# Shaping a minibinder against a manganese transport regulator

The starting design was a helical minibinder of 76 residues, with its first and third helices resting against a largely helical surface of a manganese transport regulator from an unclassified Paenibacillus. All structures and outcomes described here were computed, and none was measured in an experiment.

Target sequence: MKLSPTMEDYLETVFLLSQEGAGARLSDIADKVGVTKASANRAVATLSSLRLVQKEHYKEIHLTPEGLAYANRIVHKHEVIKQFFMNVLLVDADIAEQDACMIEHVISSDSVRAMQQFVTNTPASNAPRSIRTNPNAD

Starting binder: SLEAEFMRELRRIFIEVRDAESVRELREVLEELEEAKEEIEAEGQERAYRLAGIIERIAEELIEQMKEEERERRSQ

At the center, binder Phe14, Leu51, Ile54 and Ile58 covered a hydrophobic patch formed by target Phe84, Phe85, Val88, Leu89, Ala114, Met115 and Phe118. Around it, binder Arg18, Arg47 and Glu61 made polar contacts. Each variant was built on the best design so far, called the baseline, and compared with it. Substitutions always refer to the binder.

## The central patch and its polar rim

The first variant combined F14A/R18Y/L51Y. Binder Phe14 had rested on target Phe85 and Leu89, Arg18 had formed a salt bridge with target Asp99, and Leu51 had nestled among target Phe84, Val88, Leu89 and Phe118. Predicted target engagement was greatly reduced, and no reliable pose emerged. Losing a ring, removing a charge and crowding the center could each have contributed.

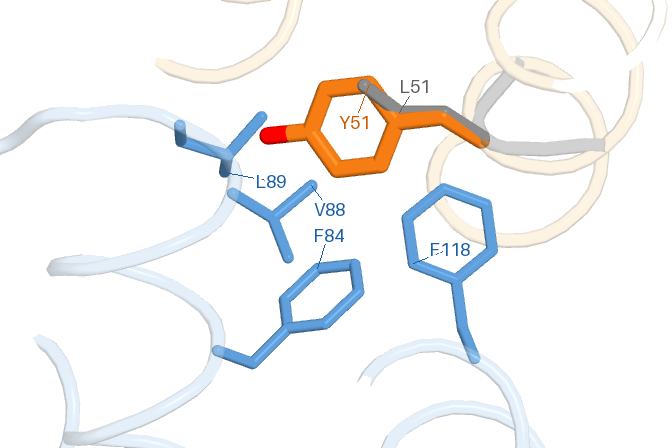
L51Y laid onto the baseline pose, with the old side chain in gray, the new one in orange, and target Phe84, Val88, Leu89 and Phe118 in blue. Dashes in these pictures mark polar contacts in a single prediction; the text counts only contacts that most of the models share.

E61K reversed the charge of binder Glu61, which had hydrogen-bonded to target Ser108 and Ser111, including the backbone of Ser108. This variant was predicted to bind more loosely than the baseline. Its placement was uncertain, but a lysine side chain cannot accept hydrogen bonds as a carboxylate does, which may explain the loss.

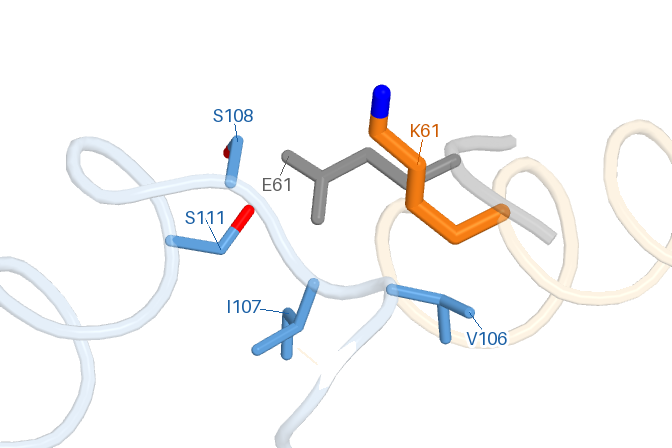
E61K beside target Val106, Ile107, Ser108 and Ser111.

R47Y replaced binder Arg47, which had lain against target Phe118 and Thr122 and hydrogen-bonded to the latter. Adding it was expected to make binding much weaker. The new contacts could not be read with confidence; perhaps a rigid ring could not match arginine's flexible reach.

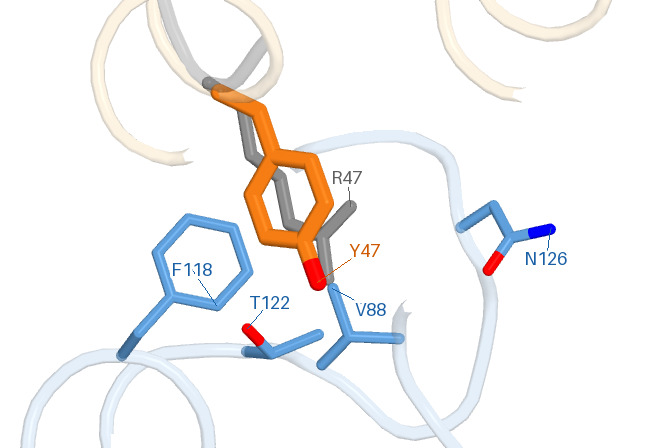
R47Y overlaid on the baseline pose, near target Val88, Phe118, Thr122 and Asn126.

E61L put a hydrophobic side chain where the binder's glutamate had bonded to target Ser108 and Ser111. Modelled association was on par with the baseline, and the substitution was not kept. Binder Leu61 packed against target Ile103, Val106 and Ile107, while binder Ile58 gained contact with target Phe85 and binder Gln65 lost target Val106. The new nonpolar packing seems to have offset the missing hydrogen bonds.

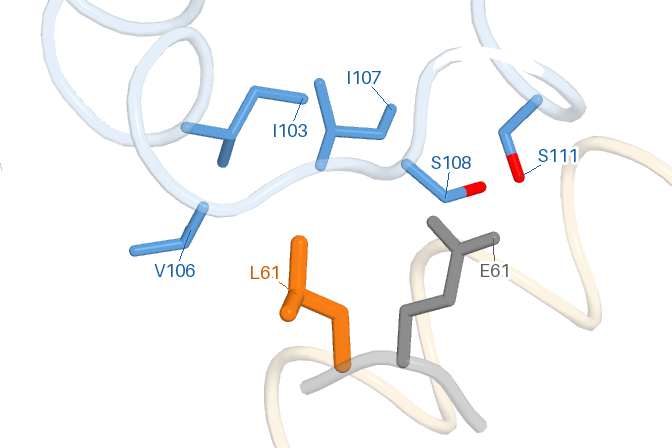
E61L with target Ile103, Val106, Ile107, Ser108 and Ser111.

R47P/R50N/Q65L altered both ends of the third helix's binding face. Binder Arg47 had touched target Phe118 and Thr122, Arg50 target Phe118, and Gln65 target Val106. With these introduced, computed affinity fell sharply, leaving no dependable pose. Proline tends to disrupt helices and is a plausible cause, though its effect was not isolated.

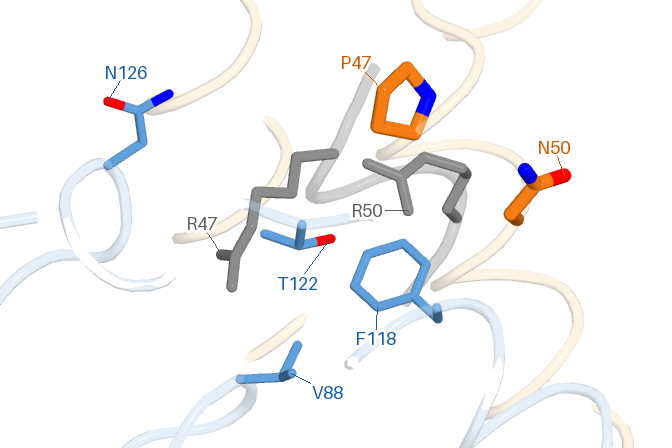
R47P and R50N near target Val88, Phe118, Thr122 and Asn126.

## In and around the hydrophobic core

F14K exchanged the binder ring that had covered target Phe85 and Leu89 for a lysine. The predicted effect was a large reduction in target engagement. The variant could not be placed reliably, probably because a charged, flexible side chain is a poor stand-in for a ring on a nonpolar surface.

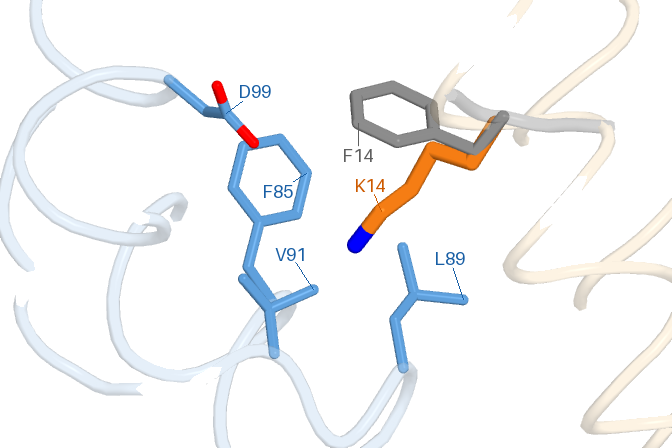
F14K laid onto the baseline pose, with target Phe85, Leu89, Val91 and Asp99.

I54Y/Q65T changed binder Ile54, which had sat among target Phe84, Ala114, Met115 and Phe118, and binder Gln65, which had touched target Val106. The pair was predicted to bind far more loosely, and its pose was unresolved. Tyrosine may have been too bulky for that enclosed site, although threonine's weak preference for helices could also have mattered.

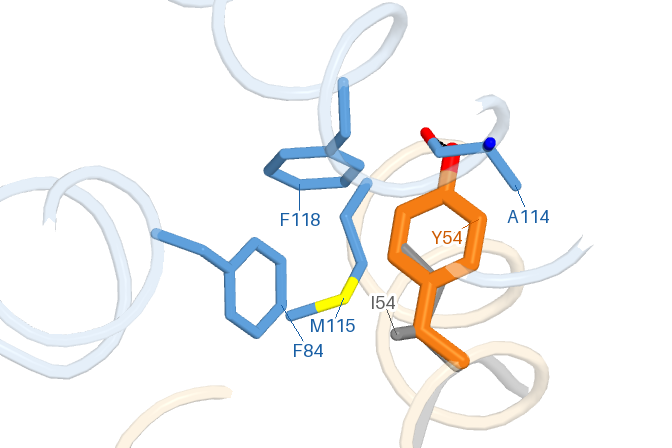
I54Y among target Phe84, Ala114, Met115 and Phe118.

R18Q/I55F neutralized the binder's salt-bridge partner for target Asp99 and enlarged binder Ile55, which had only grazed target Leu89. Together they were expected to weaken binding. Without a trustworthy pose, both the lost charge pair and crowding by the new ring remained possible explanations.

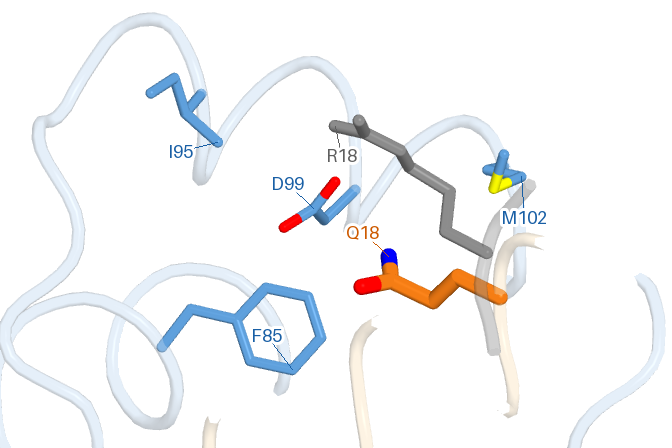
R18Q near target Phe85, Ile95, Asp99 and Met102.

R11H/F14N/L62V involved both contacting helices. Binder Arg11 had lain across target Leu89 and Leu90, Phe14 had covered target Phe85 and Leu89, and Leu62 had just brushed target Val106. Association was strongly disfavored in the prediction, with no clear arrangement of the complex. This fit the F14K result, since a polar group again replaced the ring, but the other substitutions may have shared the blame.

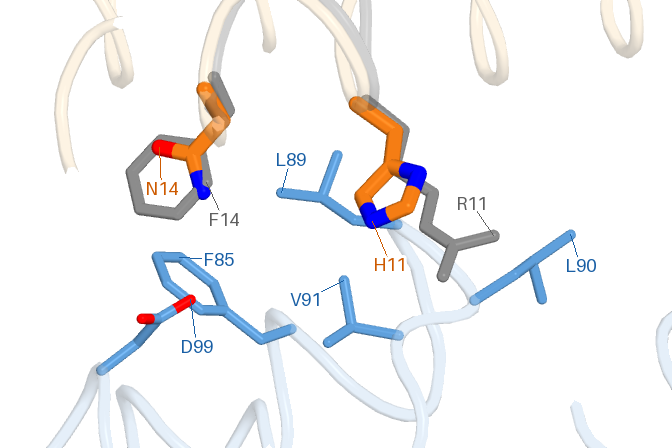
R11H and F14N with target Phe85, Leu89, Leu90, Val91 and Asp99.

## The surface around target Phe118

R18N/R50L/L51W replaced binder Arg18, paired with target Asp99, along with binder Arg50 and Leu51, which had both touched target Phe118. That leucine had also reached target Phe84, Val88 and Leu89. Computed affinity dropped steeply, and the binder had no well-defined position. As in the first variant, a large aromatic at position 51 came with loss of the salt bridge, so their effects could not be separated.

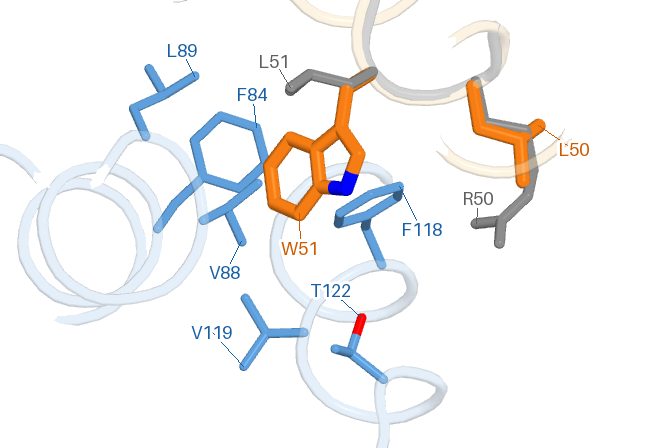
L51W and R50L overlaid on the baseline pose, with target Phe84, Val88, Leu89, Phe118, Val119 and Thr122.

R50T shortened binder Arg50, which had leaned on target Phe118. Predicted target engagement improved, and this variant became the baseline. Binder Thr50 touched the same ring, so the contacts did not explain the gain. One possibility is that a short side chain gave up less freedom on binding.

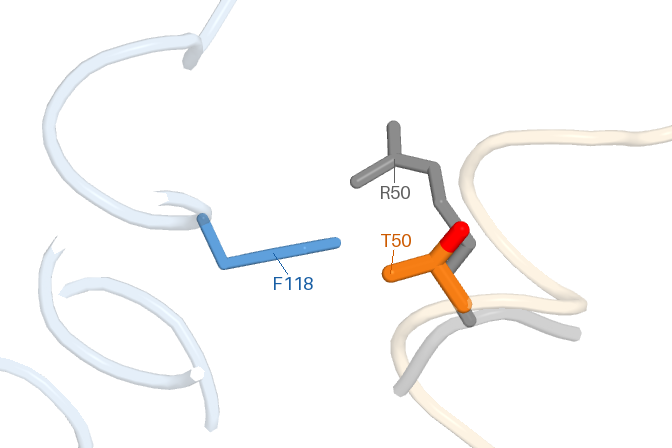
R50T beside target Phe118.

## The stretch from target Val106 to Ser111

Q65H/R74A changed binder Gln65, which had rested on target Val106, and binder Arg74, which had made no lasting target contact. The pair was predicted to bind more tightly than the baseline and was carried forward alongside R50T. Binder His65 still met target Val106, and binder Ala74 had no steady partner. The histidine ring may have fitted better, or alanine may have steadied the helix; the contacts did not settle it.

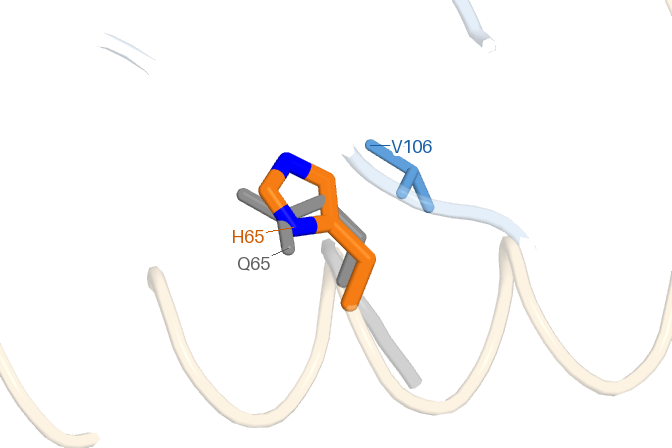
Q65H beside target Val106.

E61N shortened and neutralized binder Glu61, which in this baseline had packed against target Ile107 and Ser108 and hydrogen-bonded to target Ser108 and Ser111. The substitution was expected to make binding much weaker. Binder Asn61 retained only the contact with target Ile107. It apparently lost the hydrogen bonds without supplying the broader packing that leucine had offered in the starting design.

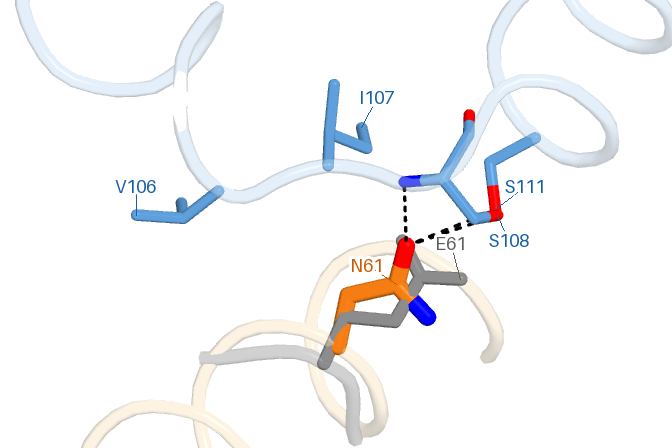
E61N with target Val106, Ile107, Ser108 and Ser111.

I58V/H65M trimmed binder Ile58, which had touched target Met115, and replaced binder His65 next to target Val106. Modelled association was heavily disfavored relative to the baseline. Binder Val58 met target Ile107 instead, Met65 stayed on target Val106, and binder Arg57 gained a hydrogen bond to the backbone of target Asp110. Losing contact with target Met115 may have been costly, but removing the histidine could have hurt as well.

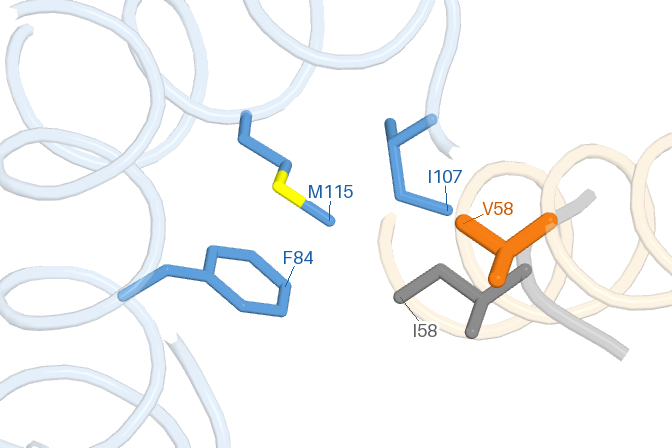
I58V among target Phe84, Ile107 and Met115.

## The outer surface and the margins of the interface

E3P/R8N/E38S changed binder Glu3 and Arg8 in the first helix and Glu38 in the second, none of which had held a steady target contact. Predicted affinity stayed about level, and the baseline was retained. The new residues made no lasting contacts either, which probably explains why so little changed.

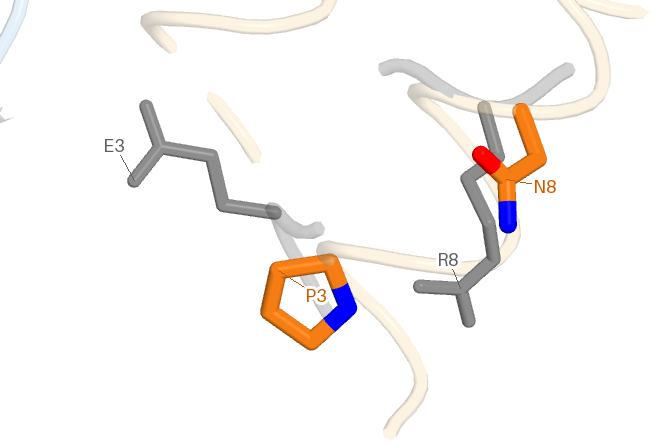
E3P and R8N on the binder, with no target residue close enough to draw.

R8N/I55L/R57K combined one of those outer substitutions with changes to binder Ile55, which had only skimmed target Leu89, and binder Arg57, which had packed against target Asp110. Target engagement was predicted to improve, and all three were kept. Binder Leu55 now settled onto target Leu89, Lys57 touched target Asp110 and Ser111, and the unchanged binder Met7 gained contact with target Phe118. Fuller packing at the margins is a plausible reason, though no single substitution could be credited.

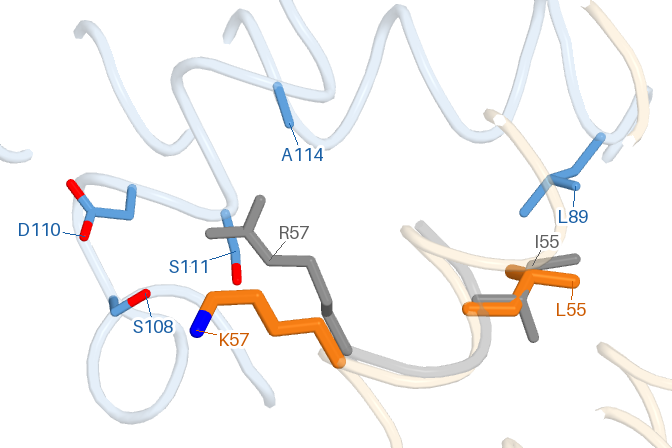
R57K and I55L with target Leu89, Ser108, Asp110, Ser111 and Ala114.

## The interface as a whole

The best design overall carried R8N/R50T/I55L/R57K/Q65H/R74A. It was predicted to bind far better than the starting design, and its interface was modelled with confidence.

Final binder: SLEAEFMNELRRIFIEVRDAESVRELREVLEELEEAKEEIEAEGQERAYTLAGILEKIAEELIEHMKEEERERASQ

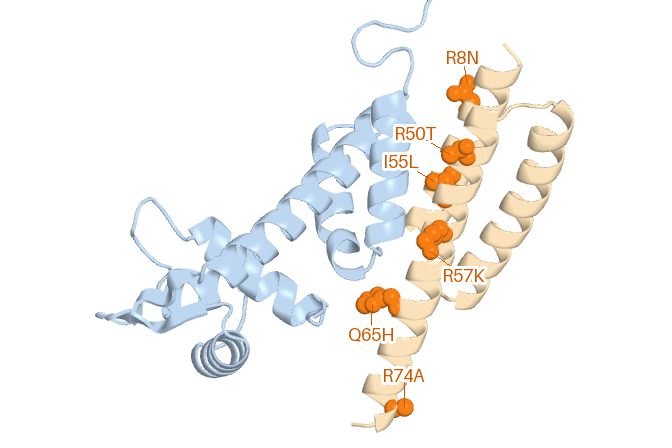
The final complex, with the target in pale blue, the binder in pale orange, and side chains that differ from the start as orange spheres.

The predictions favored a closely fitted hydrophobic center, with binder Phe14 over target Phe85 and Leu89, and medium-sized aliphatic side chains at binder positions 51, 54 and 58. The evidence was clearest for Phe14, since the others were changed only in combinations.

At the rim, they favored keeping binder Arg47 against target Phe118 and Thr122 and, less certainly, binder Arg18 opposite target Asp99. Binder position 61 accepted either a glutamate that bonded to target Ser108 and Ser111 or a leucine that packed nearby. The gains came with modest changes at the margins: Thr50 on its own, and Leu55, Lys57 and His65 as parts of combinations in the binder.

The predictions argued against lysine at binder position 14, tyrosine at 47, and lysine or asparagine at 61. More tentatively, they also discouraged small or polar residues at 14, proline at 47, a shorter side chain at 58, and bulky aromatics at 51, 54 or 55.